How does a binder hold a protein surface that mixes acidic side chains, greasy ones and exposed backbone? Burying the greasy parts is favorable, but polar groups that lose their water need new partners. This was the problem posed by a site on a DinB-like domain-containing protein from Chloroflexota, and the binder was a nanobody.

Target sequence: MESNELIIDGLGRVNQLLHRVLKDLPFEMLNEMPSKDTNSISWLLWHLTRVQDHHLSDLEGVPQLWVSSNFYAQFEMDPNGDETGNGHTIEQVKAFNVKDSMLLTRYNDAVFARAKRYLPQLTCKDFNRVLDEPQYDPMPTVGVRLVSVLSDNTQHVGQALFVRGMLQGFGWRV

Starting nanobody: QVQLQESGGGLVQPGGSLRLSCAASGTIISLKAMGWYRQAPGKERELVASIFAVGNTKYAESVEGRFTISRDNVKNTLYLQMNSLKPEDTAMYYCRDYNSDSWGQGTQVTVSS

Modelled complex:
């Protein structure tokens, strides 16, 4: 299994878990924070998808689907491509509201579909290319960036599954 | 299956109080995530209050500060304490178990002088 295939398999598992956490989810749980200091299912799934869209679009050199496919408008949000939710305050999380869980599945499906078209084009040499990000020491390679996206996505989808268990209770878990 | 039965409705004057109960029976596997809904004549059913498994609660803006949702896990009963009742609170009140998506038959609350 090549390095690009490993990343695709990992992101596919994130996509499957995103669908799983949203399957038969009561609407009353979608935007609910289980405590005043926690993230919601909707915010977590939006955030992880924004991270994938942002970084993979940057690596490929194309516009983010957030803008080019008008997902920002469907979410009733700003088209700002730098907004991924990173650094959001609790008030920003509390204000985050998705009216239809299908928006989350459609957005992640679109971003993952583009990843499945792009990542197979990457060679071992491409994975070793150093990114021009001088704020880091050492500067990351493409491969390091892709692992960072996979790690972020896996952590946040895992958190979304945990939040559903907190809200719904026994009988809903992995 | 879970079977839900509401009680405690009735006629009350404005400013009065009522306590609704929702008793669960049958195969009870989850009374942890539940809610109260209401439907006034000619209107759509609306959420009034929710309680979730970890005990957090959420209220419709129109009832916040006046209504309190709670549950008794020993009695398998959901409650809605309704204080400072207003004529606009007049509706059929339903409980719902979110995990099974089961509804009760409803109990009528009428707030009138």
């Amino acid at each position: 299994m090549e390095s690009n295939e490993l990343i695709i398999d990992g992101l596919g598992r994130v996509n499957q878990l995103l669908h799983r956490v949203l399957k038969d989810l009561p609407f009353e749980m979608l935007n609910e924070m289980p405590s005043k200091d926690t993230n919601s299912i909707s915010w977590l799934l939006w955030h992880l998808t924004r991270v994938q869209d942002h970084h993979l679009s940057d690596l490929e050199g194309v516009p983010q689907l957030w803008v080019s496919s008008n997902f920002y408008a469907q979410f009733e949000m700003d088209p700002n491509g730098d907004e991924t939710g990173n650094g959001h305050t609790i008030e920003q999380v509390k204000a985050f509201n998705v009216k239809d869980s299908m928006l989350l599945t459609r957005y992640n499906d679109a971003v993952f579909a583009r990843a499945k078209r792009y990542l197979p084009q990457l060679t071992c040499k491409d994975f070793n290319r150093v990114l021009d990000e001088p704020q880091y020491d050492p500067m990351p390679t493409v491969g390091v960036r892709l692992v960072s996206v996979l790690s972020d996505n896996t952590q946040h989808v895992g958190q979304a599954l945990f939040v559903r268990g907190m809200l719904q209770g026994f009988g809903w878990r992995v | 299956q879970v079977q839900l039965q509401e009680s405690g409705g009735g006629l009350v004057q404005p400013g009065g109080s009522l306590r609704l109960s929702c008793a669960a029976s049958g195969t009870i596997i989850s009374l942890k995530a539940m809610g109260w809904y209401r439907q006034a004549p000619g209107k759509e059913r609306e959420l009034v209050a929710s309680i979730f498994a970890v005990g957090n609660t959420k209220y419709a803006e129109s009832v916040e500060g006046r209504f309190t949702i709670s549950r008794d896990n020993v009695k398998n009963t959901l409650y809605l304490q309704m204080n400072s009742l207003k004529p606009e609170d007049t509706a059929m009140y339903y409980c719902r178990d979110y995990n099974s998506d089961s509804w009760g038959q409803g109990t009528q609350v009428t707030v009138s002088s």

Residues are numbered sequentially along each chain, not by an antibody scheme. All structures and effects described here were computed, and none was measured by experiment.

The site joined two stretches of helix and loop on the target, P26 to S35 and G165 to W172. At the start, binder F52 lay against target E28, M29, E32 and L167, while binder Y98 covered target P26, E28 and M29. Binder A53 and V54 formed backbone hydrogen bonds with target L167 and M166, respectively. Each step mutated the current lead, initially this starting design, and was compared with it.

The first step was A33→T/S50→Y/N56→Q. Its bottom line was much poorer predicted binding, with no reliable pose. In CDR1, A33 had grazed target M29, L167 and Q168. In CDR2, S50 had sat near target E28, and N56 had hydrogen bonded to target E32 and the M33 backbone. All the replacements were larger, so crowding was plausible, but no single mutation could be blamed.

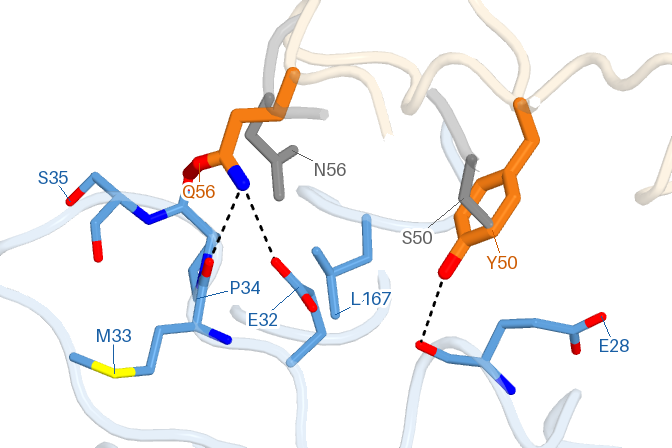
N56→Q and S50→Y near target E28, E32 and P34, with old side chains gray, new ones orange and target residues blue. The close-ups each come from a single predicted structure, whose polar contacts are dashed; a bond that most other predictions lack is treated as absent in the text.

With S30→D/F52→E/R96→K, the binder was predicted to grip the target far worse, and again no dependable pose emerged. S30 in CDR1 had only brushed target Q168, and R96 in CDR3 had formed a salt bridge with target E28. Replacing F52 in CDR2 put a carboxylate where a ring had lain between acidic and hydrophobic target residues, a likely mismatch, though it was not tested alone.

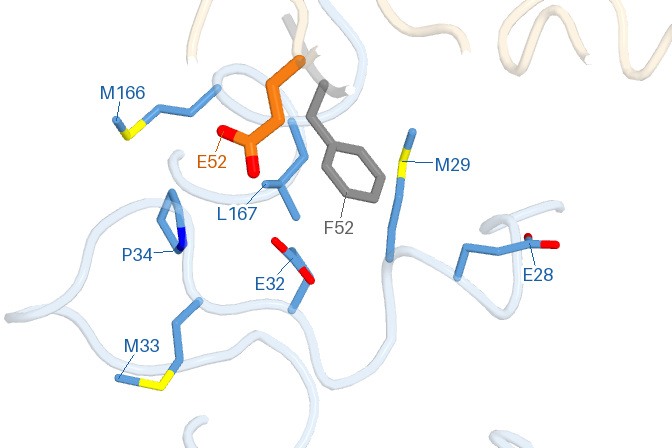
F52→E with target E28, M29, E32 and L167.

V54→Y/N56→V/R96→K seemed not to matter for predicted binding. In CDR2, Y54 touched target M166 and G169 but lacked the old backbone hydrogen bond, and V56 stayed against target P34 without asparagine's hydrogen bonds. K96 preserved the salt bridge, while framework Y37 lost its bond to target E28 and binder Y98 lost some packing. Gains and losses may have cancelled, and the starting design remained the lead.

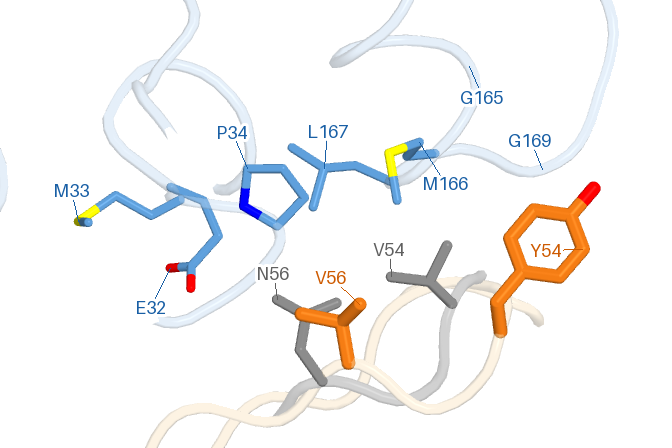
N56→V and V54→Y beside target E32, P34, M166 and G169.

For K32→T/K58→Y, the bottom line was greatly improved predicted binding, and this became the current lead. Binder position 32, in CDR1, hardly met the target either way. In CDR2, K58 had rested on target E32, whereas Y58 rested on target E28, perhaps because a ring can cover the nonpolar stem of a glutamate.

New hydrogen bonds linked binder A33 to the target Q168 backbone, binder N56 to the target P34 backbone, and binder Y98 to target E28. The salt bridge from binder R96 disappeared, so it was evidently dispensable. The credit belonged to the two mutations jointly.

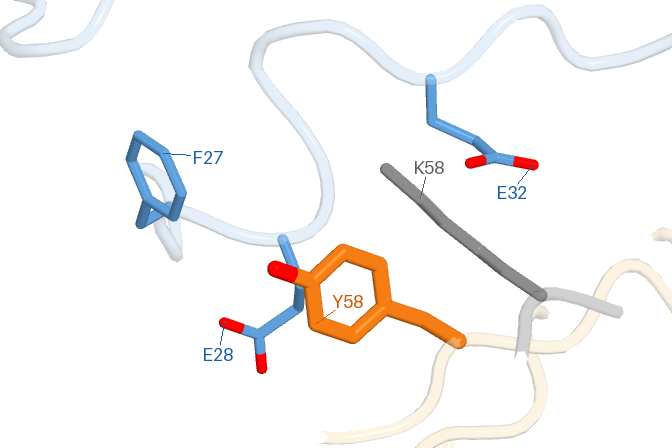
K58→Y next to target F27, E28 and E32.

With L31→F/A53→F/Y58→M, the modelled grip was far worse. F31 in CDR1 gained packing and a backbone hydrogen bond with target F170, F53 in CDR2 reached target M166 and G169, and M58 still touched target E28. However, binder A33 lost its hold on target Q168, and binder N56 lost its bond to target P34. The new rings may have won contacts by displacing better ones.

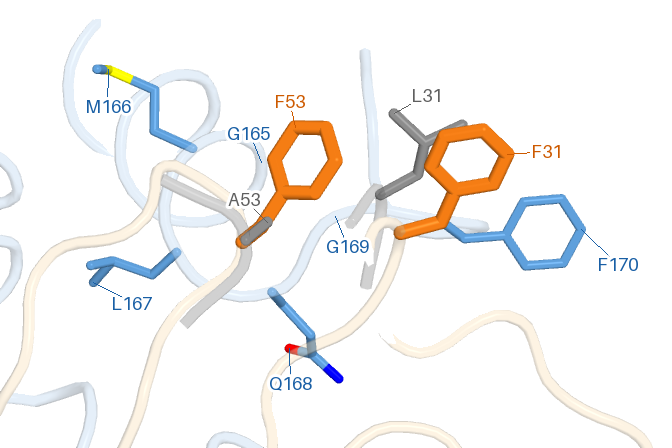
A53→F and L31→F along target M166, L167, G169 and F170.

N99→L, in CDR3, seemed to help predicted binding and was carried forward. Asparagine had hydrogen bonded to target Q168, both side chain and backbone. Leucine gave that up and spread across target Q168, G169, G171 and W172, while the backbone of binder Y98 picked up a bond to Q168. Glycines leave a loop's surface open, and covering it and the tryptophan with a nonpolar group was probably worth more than the amide's bonds.

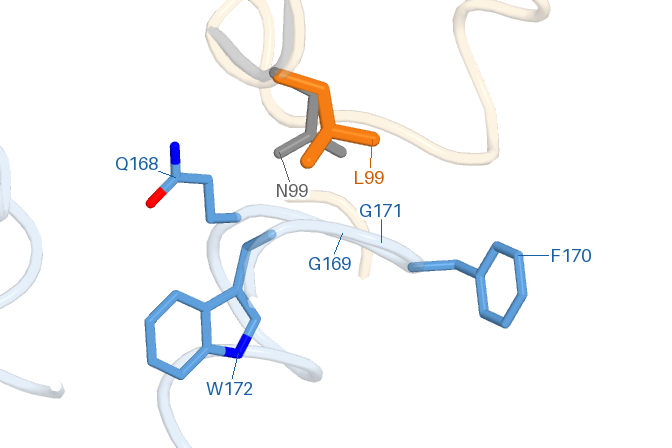
N99→L at target Q168, G169, G171 and W172.

The computed bottom line on Y98→Q was much poorer binding. Glutamine retained this CDR3 position's hydrogen bonds to target E28 and Q168, but lost the ring's packing on target P26, E28 and M29. Binder Y37 also let go of target E28, and binder L99 of target Q168. The tyrosine's value therefore appeared to lie largely in its broad aromatic face.

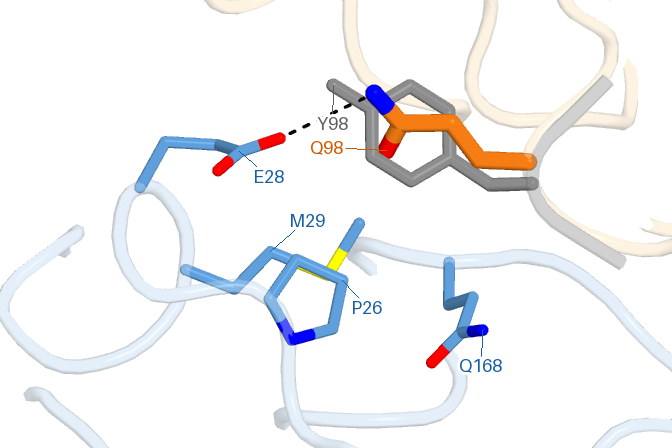
Y98→Q with target P26, E28, M29 and Q168.

With F52→G/Y58→H/Y98→A, the binder was expected to grip far worse, and it could not be placed with confidence. All three original rings had packed on target E28, and F52 and Y98 had also covered target M29. Removing two and shrinking the other presumably stripped away too much of the contact surface.

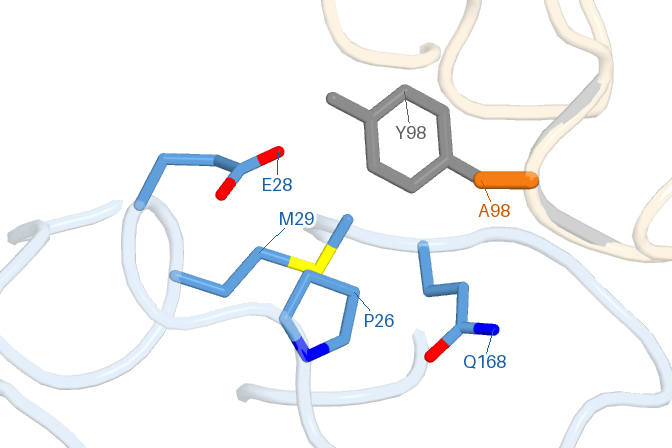
Y98→A laid onto the earlier design's pose, with target P26, E28 and M29.

Y58→N seemed to hurt predicted binding badly. Where tyrosine had packed on target E28, the short amide scarcely reached target E28 or E32. Binder L99 slipped off target Q168 and G169, although binder L31 gained a backbone bond to target F170. This single mutation suggested that the ring at 58 helped seat the whole interface.

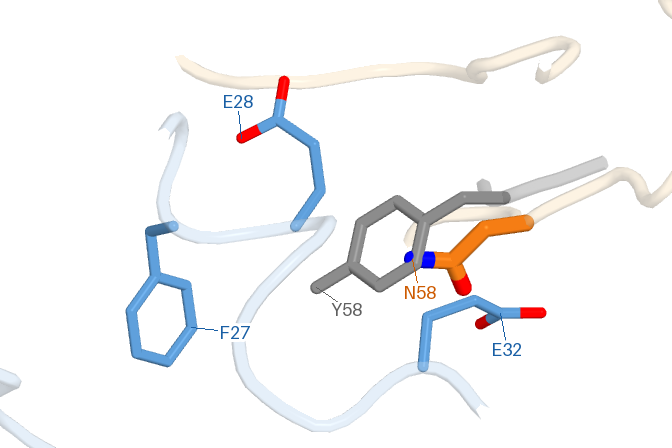
Y58→N near target F27, E28 and E32.

The bottom line on A53→V/R96→Y/S100→T was improved predicted binding, and all three entered the current lead. V53 kept the backbone hydrogen bond to target L167 and added packing against that leucine. In CDR3, R96 had been only marginally near target P26, and neither Y96 nor T100 made a lasting contact. Binder Y37 lost its bond to target E28. Valine offered the most visible explanation, but its effect was not isolated.

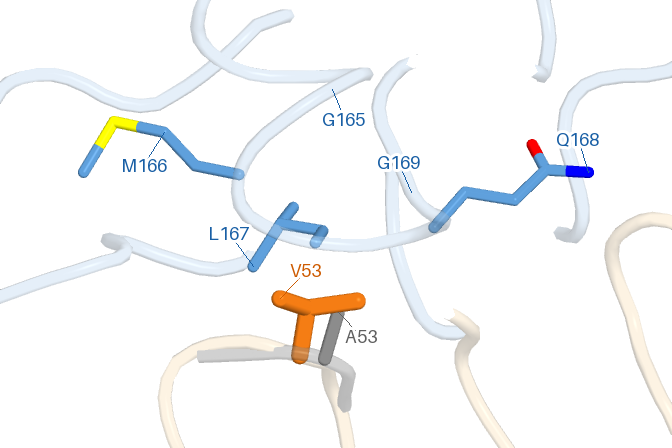
A53→V beside target M166, L167 and Q168.

With N56→D/L99→N, the predicted grip was far worse. Aspartate lost the hydrogen bonds that N56 had made to target E32 and the M33 and P34 backbone, and it placed a negative charge beside E32. N99 regained its bonds to target Q168 but gave up target G169, G171 and W172. Since leucine had already outperformed asparagine there, the reversal probably cost something, with charge repulsion likely adding to it.

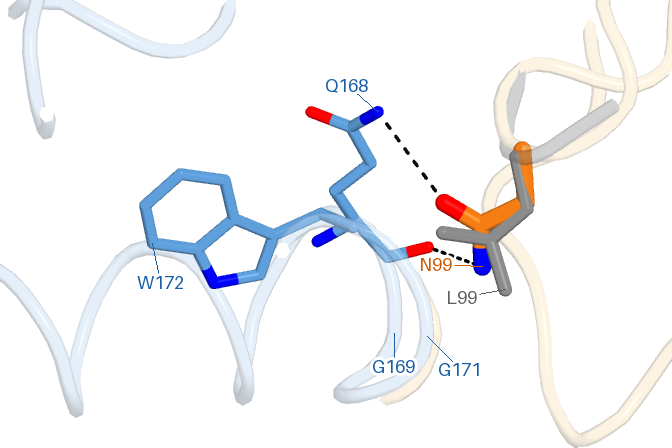
L99→N at target Q168, G169, G171 and W172.

A33→K seemed to hurt modelled binding severely, leaving no credible pose. This CDR1 alanine had packed on target Q168 and shared a backbone hydrogen bond with it. Such a close approach probably left no room for a long, charged side chain, even with target E28 in the neighborhood.

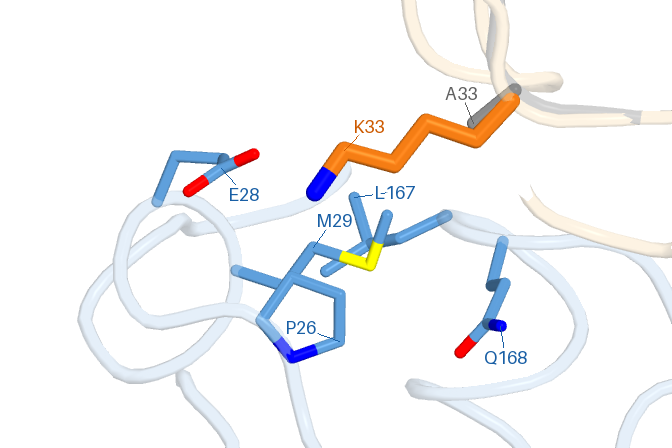
A33→K laid onto the earlier design's pose, with target E28, M29, L167 and Q168.

For A33→I, the bottom line was much poorer predicted binding, also without a trustworthy pose. Isoleucine is uncharged and might have suited nearby target M29 and L167. Taken with lysine, and with threonine in the earlier combination, it pointed to size as the limit at binder position 33.

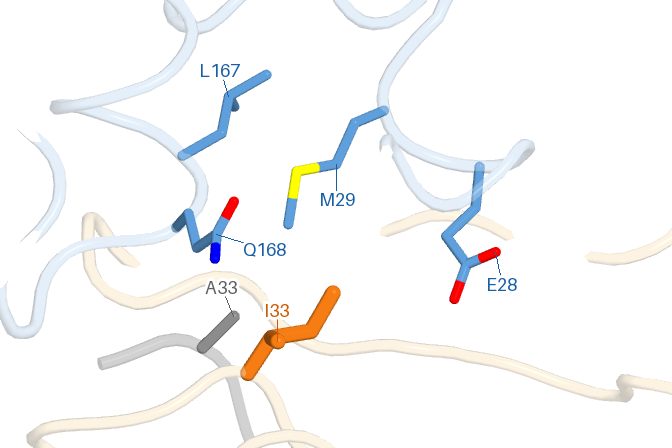
A33→I with target E28, M29, L167 and Q168.

With V53→I, the computed grip was far worse. The backbone bond to target L167 survived, but side-chain packing shifted from L167 to target M166 and G169, and binder L99 lost contact with target Q168. Phenylalanine at 53 had touched the same pair. The space apparently accommodated alanine or valine, while even one more carbon disturbed the fit.

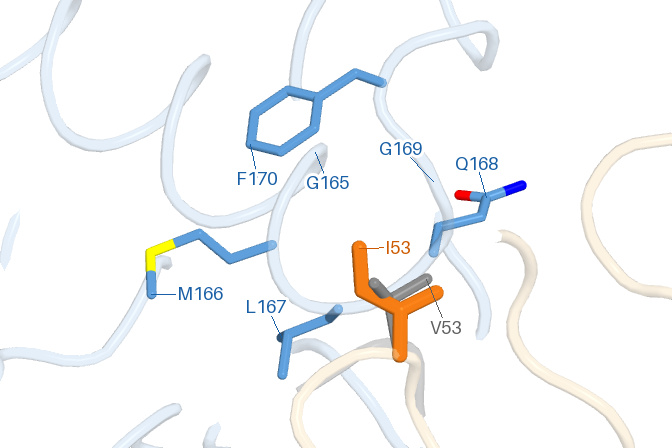
V53→I along target M166, L167, Q168 and G169.

L99→I seemed not to matter for predicted binding, so leucine stayed. Isoleucine covered the same target residues, Q168, G169, G171 and W172, although binder N56 no longer packed on target P34. This patch appeared to need nonpolar bulk without much regard to branching.

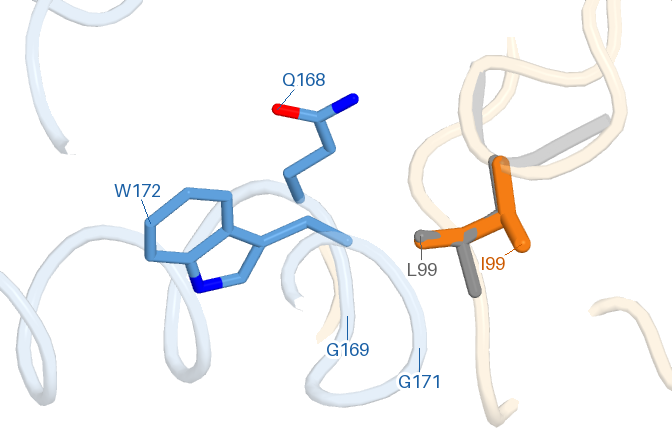
L99→I at target Q168, G169, G171 and W172.

The best design overall carried K32→T/A53→V/K58→Y/R96→Y/N99→L/S100→T. It was predicted to bind far better than the starting nanobody, with a confidently modelled interface.

Final nanobody: QVQLQESGGGLVQPGGSLRLSCAASGTIISLTAMGWYRQAPGKERELVASIFVVGNTYYAESVEGRFTISRDNVKNTLYLQMNSLKPEDTAMYYCYDYLTDSWGQGTQVTVSS

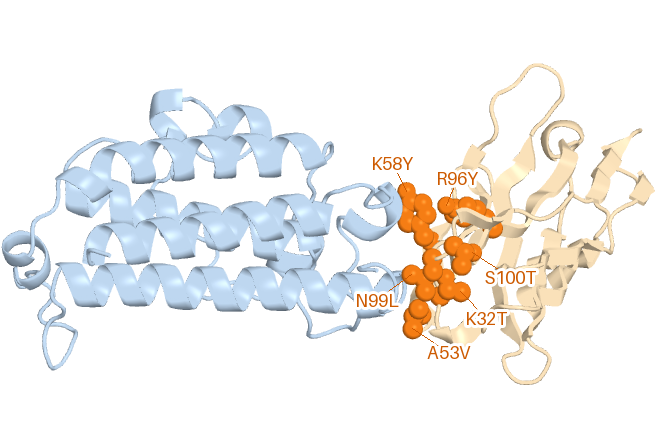
The whole final complex, with the target pale blue, the binder pale orange and side chains that differ from the start as orange spheres.

For this target, the predictions favored aromatic rings around its E28 and M29: tyrosines at binder positions 58 and 98, each supported by a single mutation, and phenylalanine at 52, which was changed only in combinations. A salt bridge to target E28 was not required. Along target M166 to Q168, they favored backbone hydrogen bonds from binder positions 33, 53 and 54, with alanine at 33 and nothing larger than valine at 53. Leucine or isoleucine at binder 99 suited the target's glycine-rich loop and W172. At binder 56, a neutral residue fitted beside target E32 and P34, with asparagine retained and valine tolerated in one combination.

The changes to avoid, by these predictions, were extra bulk at binder 33 or 53, amides in place of the tyrosines at 58 and 98 or the leucine at 99, and probably acidic side chains at 52 or 56, facing the target's glutamates.